Researcher: The target is a virion structural protein from an unclassified Caudoviricetes virus, possibly just one domain of it, and the design is a 63-residue minibinder.

Target sequence: MSLAGAILISTTIVSGIYAGGSSETTTKMESIDSCWKAVGAIQDTTAANGTKVKVVRTQAGVVLEYEFDNKNIRREMSCVSM

Starting binder: MEFIKTAKDFAKSALDLLKFVDSFKERFSFVDKDGEEYIVDIDAYKDKNGNKFVTIEIRLKEN

Here is the predicted structure of the unmutated complex.
């Protein structure tokens, strides 16, 4: 059994008064370490957009909650070893 | 289409993922204020020379 690879699981929910959307994405990563580095990069980039980002770190992963363009956005990201 | 700026923001995130993968695709289903449903495809990729690209395709779901 190889533990070299990982899956980045990303679930995004966008909600607003009049517009909403969702996505669920999985991405194959070279390693669990690379996967968590990618999560960190997304977190940093989101915060750099000039928005206030609430970051919740859990055993399963990272949840980003923020407002953008009058919408509430929740991105849940986790890394699972292959 | 009140989701355009949001889709652009997600495309920027997809470009950042190219630091870690050669391609990344994300599909959203968005509903606007009039109840119209749209599909938004975000497709980010790197070519053999390392140049980064991202496309955003928006269409009505009825297709």
């Amino acid at each position: 059994m190889s533990l070299a690879g990982a899956i980045l699981i990303s679930t995004t929910i966008v909600s607003g008064i009049y517009a909403g959307g969702s996505s669920e994405t999985t991405t194959k990563m070279e390693s669990i370490d690379s996967c968590w580095k990618a999560v960190g990069a997304i977190q940093d980039t989101t915060a750099a957009n000039g928005t206030k980002v609430k970051v919740v770190r859990t055993q399963a992963g990272v949840v980003l909650e923020y407002e953008f363009d009058n919408k509430n956005i929740r991105r849940e990201m986790s890394c699972v070893s292959m | 289409m009140e989701f355009i700026k949001t889709a652009k923001d997600f495309a920027k995130s997809a470009l950042d993922l190219l630091k870690f993968v050669d391609s990344f695709k994300e599909r959203f289903s968005f509903v606007d204020k009039d109840g119209e449903e749209y599909i938004v495809d975000i497709d980010a990729y790197k070519d053999k020379n390392g140049n980064k690209f991202v496309t955003i395709e928006i269409r009505l779901k009825e297709n």

What is the site like?

Modeller: It spans a sheet, a neighbouring helix and nearby loops of the target. The binder lays its first helix across this surface and runs its first strand alongside target residues G20 to T27. All the structures and binding outcomes we discuss are computed, and none is measured.

Researcher: Does T6I+E26W improve the binder's affinity for the target?

Modeller: No, predicted affinity drops, so we keep the start. Binder T6, in the helix, rests against target V14, while binder E26, in the strand, touches target T25 and forms a salt bridge with target R75. Tryptophan cannot supply that charge, but the variant has no reliable modelled placement, and neither mutation can be blamed alone.

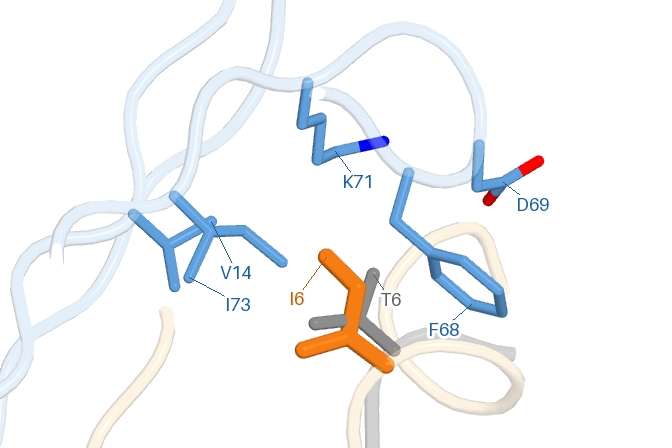
T6I near target V14, F68, D69, K71 and I73, with the old side chain gray, the new one orange and target residues blue. Throughout, dashed lines are the polar contacts of just the one model drawn; some don't hold up in repeat predictions, and the text doesn't count them.

Researcher: Where does F24Y land relative to the start?

Modeller: Above it in the predictions, making it the best design so far. Either ring lies on target T25 and T27. Further along the strand, the backbone of binder K25 gains a hydrogen bond to target T25, and binder E26 trades its salt bridge for a hydrogen bond to target S23. The benefit may come from how the strand settles.

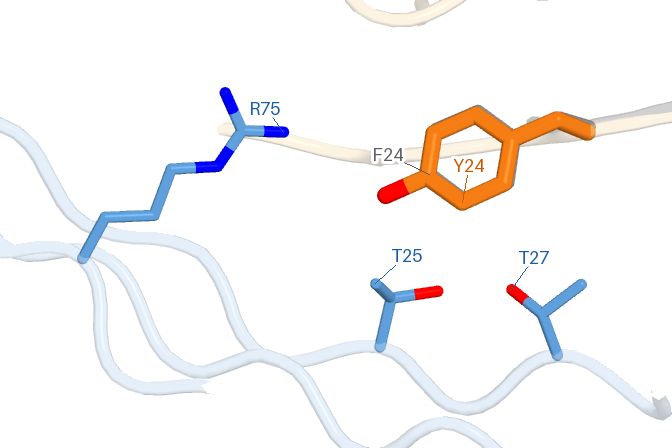
F24Y with target T25, T27 and R75.

Researcher: With Y24 in place, is S13I better, worse or the same?

Modeller: Far worse, as modelled, so serine stays. Binder S13, in the helix, hydrogen bonds to target R75. Isoleucine removes the hydroxyl and adds bulk, which this version of the interface may not accommodate, though there is no trustworthy pose to inspect.

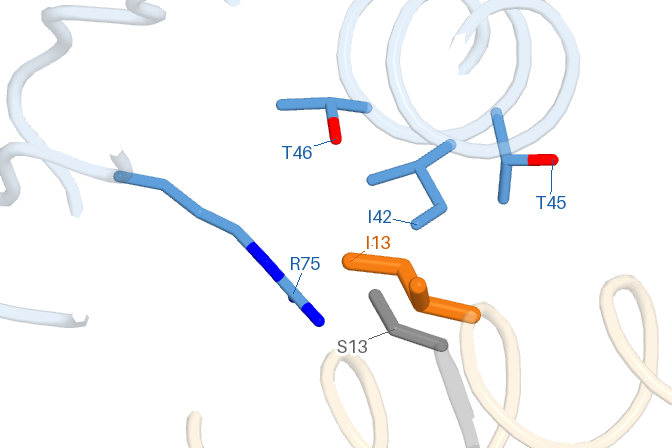
S13I with target I42, T45, T46 and R75.

Researcher: Does F20L strengthen binding?

Modeller: No, predicted affinity falls sharply, and F20 is retained. Its ring covers K37, A38 and A41 on the target helix. Small alanines leave room for a broad side chain, and leucine probably covers them less well, but the variant cannot be placed with confidence.

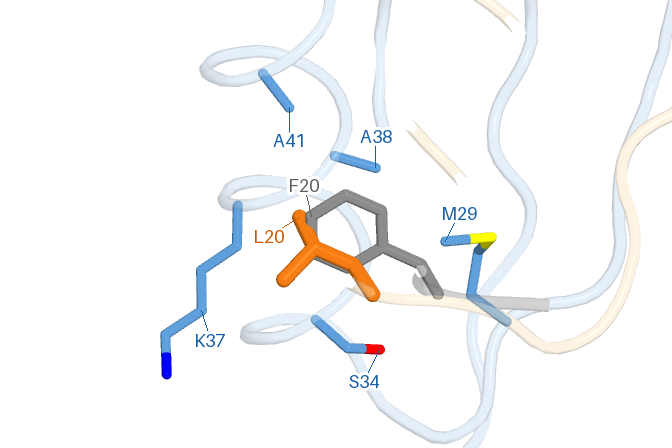
F20L with target M29, S34, K37, A38 and A41.

Researcher: Where does V31T land against the best design so far?

Modeller: On par in predicted binding, so valine stays. Both residues pair with target G20 through a hydrogen bond between backbones, which plausibly makes the side chain's polarity unimportant.

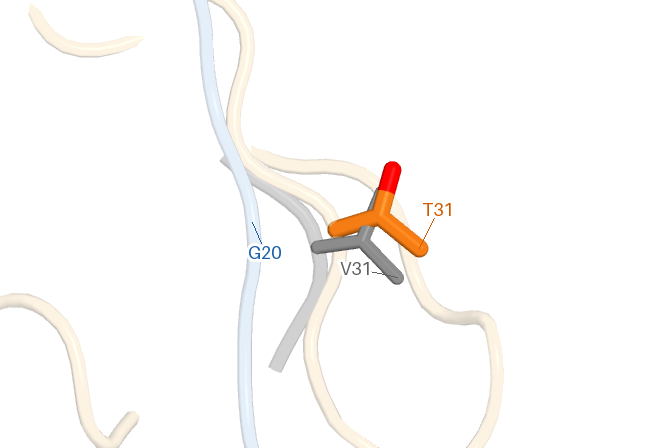
V31T beside target G20.

Researcher: Is F28Y better, worse or the same?

Modeller: Worse by prediction, and it is set aside. The ring on the binder strand still meets target T12, S22 and S23, and tyrosine adds a hydrogen bond to target R75. Binder E26 regains its salt bridge, but binder S13 loses its bond to that arginine, and binder K25 and E26 lose theirs to the target strand. The new bond may come at its neighbours' expense.

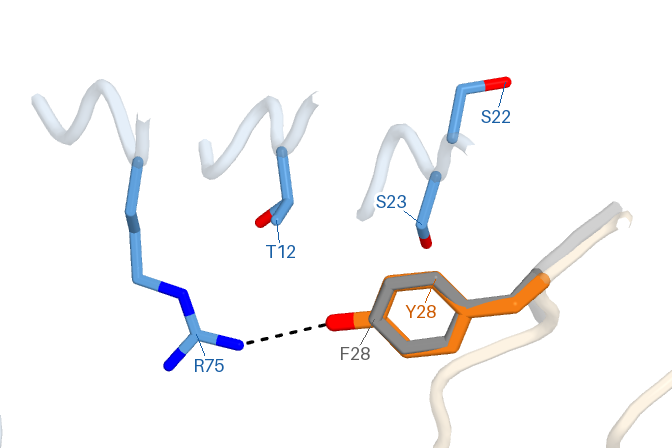
F28Y with target T12, S22, S23 and R75.

Researcher: Does D16N raise affinity?

Modeller: No, computed affinity is steady, and D16 remains. Either side chain hydrogen bonds from the binder helix to target T45, suggesting that the negative charge is dispensable here.

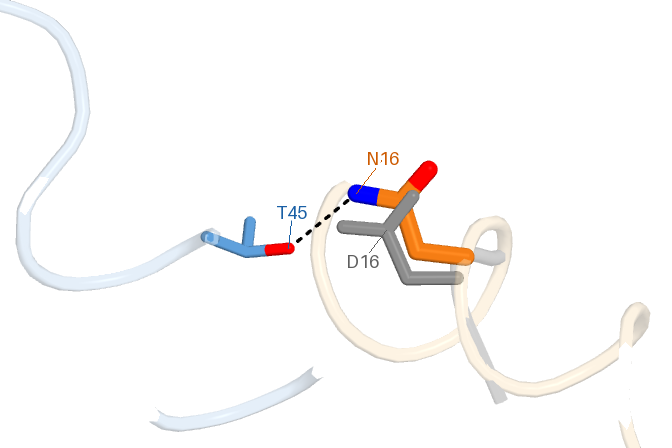
D16N beside target T45.

Researcher: Where does the F10W variant stand?

Modeller: Far below the best design so far in predicted binding, so we keep F10. It reaches from the binder helix in among target T12, V14, I73 and R75. Tryptophan's larger ring may not fit that patch of sheet, although no dependable pose is available to show a clash.

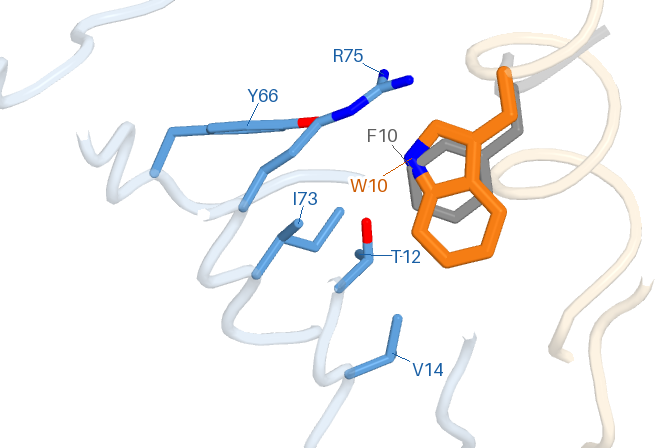
F10W with target T12, V14, Y66, I73 and R75.

Researcher: Is D9L better, worse or the same for binding?

Modeller: Better, as predicted, and it is carried forward. Binder D9 holds a carboxylate against target F68, whereas leucine contacts both Y66 and F68 of the target. A nonpolar side chain on this turn of the helix probably suits those rings better. Elsewhere, binder F20 reaches target M29, and binder Y24 gains a hydrogen bond to target R75.

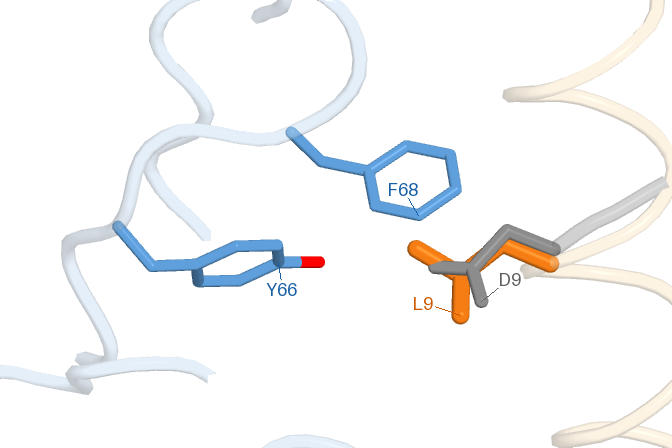
D9L with target Y66 and F68.

Researcher: Does S13I improve affinity in the design carrying L9?

Modeller: Yes, predicted affinity improves, and this becomes the best design so far. Here binder S13 only grazes target I42 and R75, while isoleucine settles against target I42 and T45. The same mutation was far worse earlier, and the backgrounds differ only by D9L. Perhaps serine is easier to replace once it no longer hydrogen bonds to the arginine.

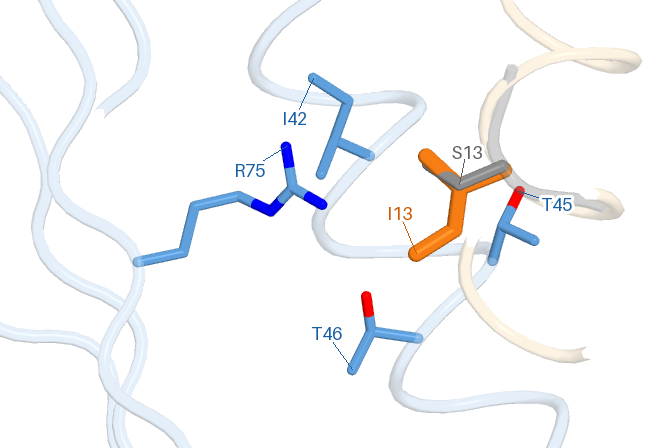
S13I with target I42, T45, T46 and R75.

Researcher: Where does F3P land relative to that design?

Modeller: Below it in the predictions, so F3 stays. This binder loop residue just brushes target K71, and proline makes no lasting contact. So small a contact change hardly explains the result. Proline may instead restrict the backbone leading into the helix.

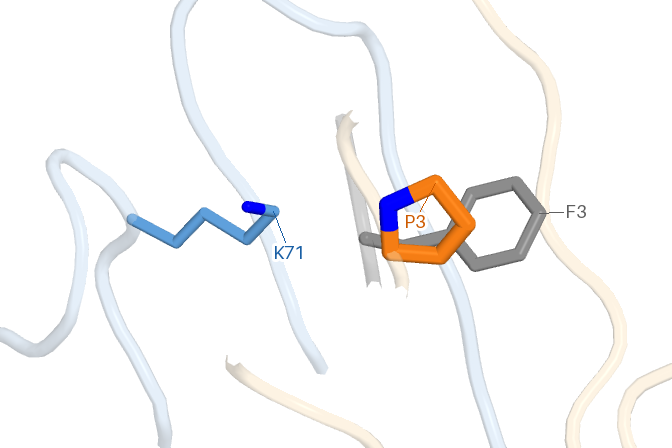
F3P beside target K71.

Researcher: Is S29Y better, worse or the same?

Modeller: The same in modelled binding, and it is not adopted. Serine and tyrosine both pair with target S22 backbone to backbone, so the added ring seems to offer little at this strand position.

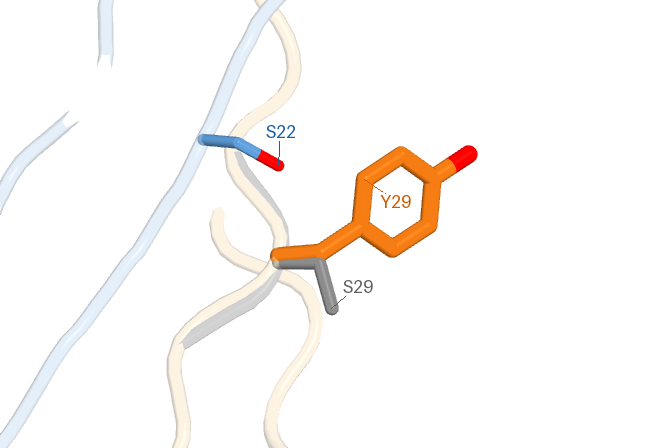
S29Y beside target S22.

Researcher: Does F20Y+Y24R tighten binding?

Modeller: No, expected affinity drops, and neither mutation is kept. Binder Y20 still touches target K37 and A38 but loses target A41. Binder R24 replaces ring packing on target T27 with a hydrogen bond and brings a positive charge close to target R75. Poorer packing or repulsion could be responsible, and this trial cannot separate them.

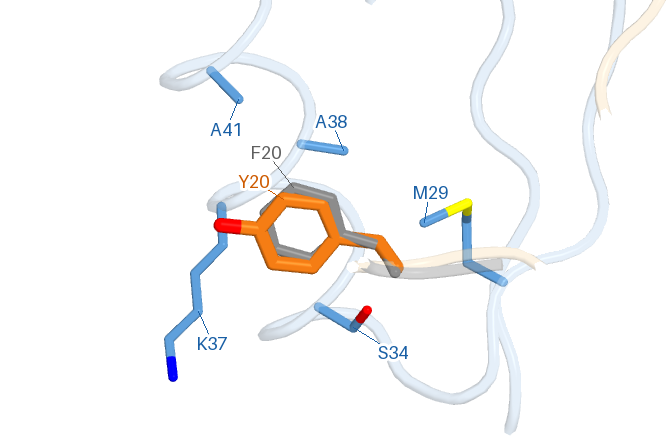
F20Y with target M29, S34, K37, A38 and A41.

Researcher: Where does D16A+F28H land against the best design so far?

Modeller: Above it by prediction, so both go forward. Binder A16 gives up the hydrogen bond to target T45 and scarcely reaches it. Binder H28 keeps the ring contacts with target T12 and S23 but not target S22. These local losses do not explain the gain. It may reflect a wider adjustment, since binder T6 now hydrogen bonds to target D69 and binder F30 meets target K71. Neither mutation can take the credit alone.

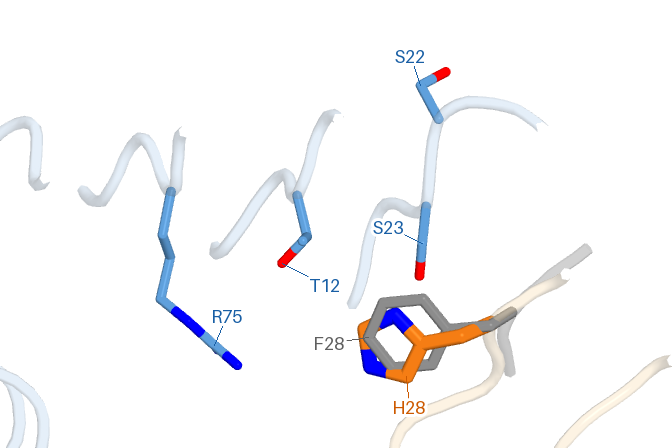
F28H with target T12, S22, S23 and R75.

Researcher: Is K12N better, worse or the same?

Modeller: The same, as computed, so lysine remains. Both residues hydrogen bond from the binder helix to target N49, whose neutral amide apparently does not need a charged partner.

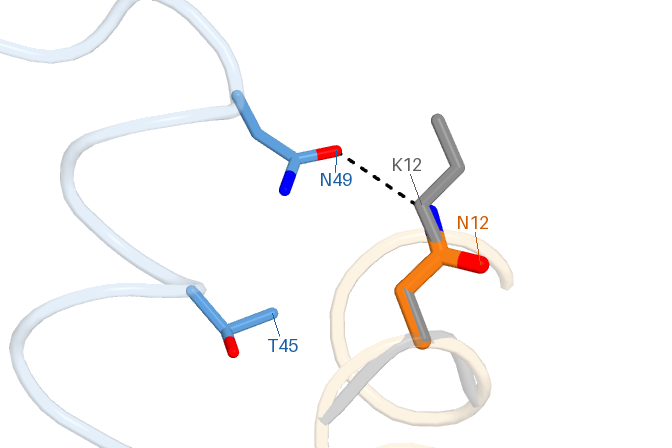
K12N with target T45 and N49.

Researcher: Does K33S improve affinity?

Modeller: No, predicted affinity holds level, and K33 stays. Serine in this binder loop still touches target Y18, so lysine's length and charge seem unnecessary. Binder V31 loses its contacts with that tyrosine at no evident cost.

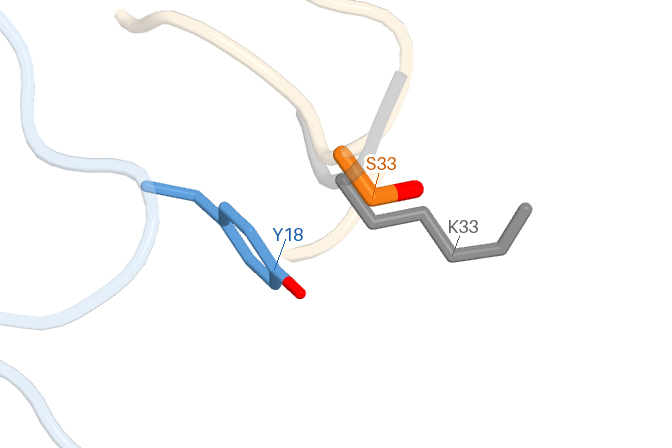
K33S beside target Y18.

Researcher: Where does the E2L variant come out?

Modeller: On par in the predictions, so E2 is retained. Either residue in this binder loop leans on target Y18 and makes a backbone hydrogen bond to target K71. Other changes may offset one another: binder T6 loses its bonds to target D69, for instance, while binder S29 pairs with target S22 again.

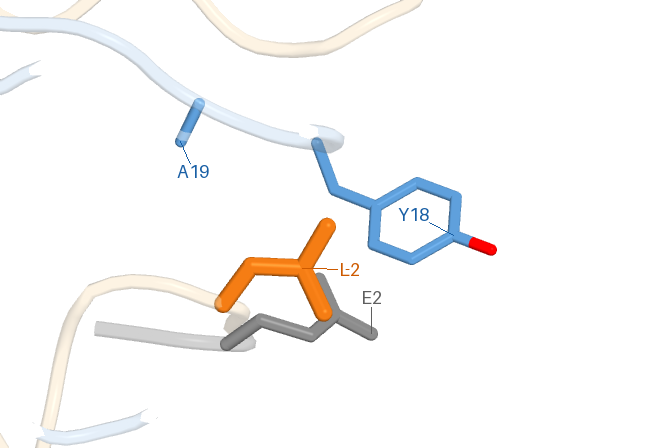
E2L with target Y18 and A19.

Researcher: Is L9W better, worse or the same?

Modeller: Worse in predicted binding, so leucine stays. Binder L9 fits against target N49, Y66 and F68. Tryptophan keeps target F68, reaches target T46 and hydrogen bonds to target Y66, but binder T6 and K12 lose their bonds to target D69 and N49, respectively. Its bulk may shift this stretch of helix.

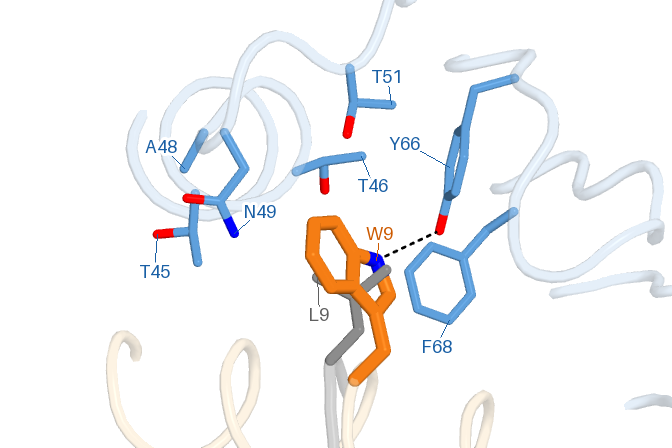
L9W with target T46, N49, Y66, F68 and their neighbours.

Researcher: Does L9R+E26Q increase affinity?

Modeller: No, modelled affinity drops steeply, and the pair is discarded. Binder R9 still touches target F68 and hydrogen bonds to target T51 and the backbone of target T46, but no longer rests on target N49 or Y66. Binder Q26 bonds to target S23, giving up contact with target T25 and the salt bridge to target R75. The new polar contacts apparently do not repay the losses, though each mutation's share is unknown.

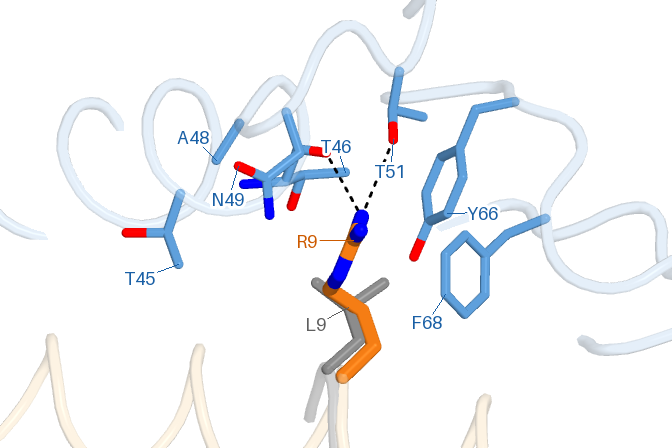
L9R with target T46, N49, T51, Y66, F68 and their neighbours.

Researcher: Which design is best overall?

Modeller: The one carrying D9L+S13I+D16A+F24Y+F28H. It is predicted to bind far better than the start, and its interface is modelled with confidence.

Final binder: MEFIKTAKLFAKIALALLKFVDSYKERHSFVDKDGEEYIVDIDAYKDKNGNKFVTIEIRLKEN

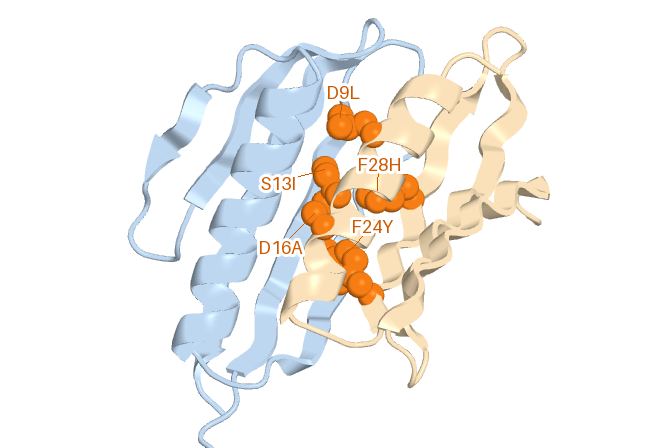
The whole final complex, with the target pale blue, the binder pale orange and the side chains that differ from the start as orange spheres.

Researcher: What does this target want from a binder?

Modeller: The predictions favor a nonpolar helix face with carefully sized side chains. That means leucine at binder position 9 against target Y66 and F68, phenylalanine at 10 against target T12 and I73, and phenylalanine at 20 over target K37, A38 and A41. Isoleucine at binder position 13 suits target I42 and T45, but helps only in the background containing L9. Binder L17, V21 and F30 also contact the target, though no trial varies them.

Along the binder strand, they favor tyrosine at 24 on target T27, and histidine at 28 on target T12 and S23 when accompanied by alanine at helix position 16. Keeping binder E26 opposite target R75 looks sensible, although it is only ever replaced alongside another mutation. Binder positions 2, 12, 29, 31 and 33 each tolerate the substitute tried, probably because their main contacts survive.

The predictions argue against tryptophan at binder position 9 or 10, leucine at 20, tyrosine at 28 and proline at 3. Arginine at 9 or 24 is suspect too, on the evidence of paired mutations. An added hydrogen bond is no guarantee of better predicted binding, so weigh it against the packing and neighbouring bonds it displaces.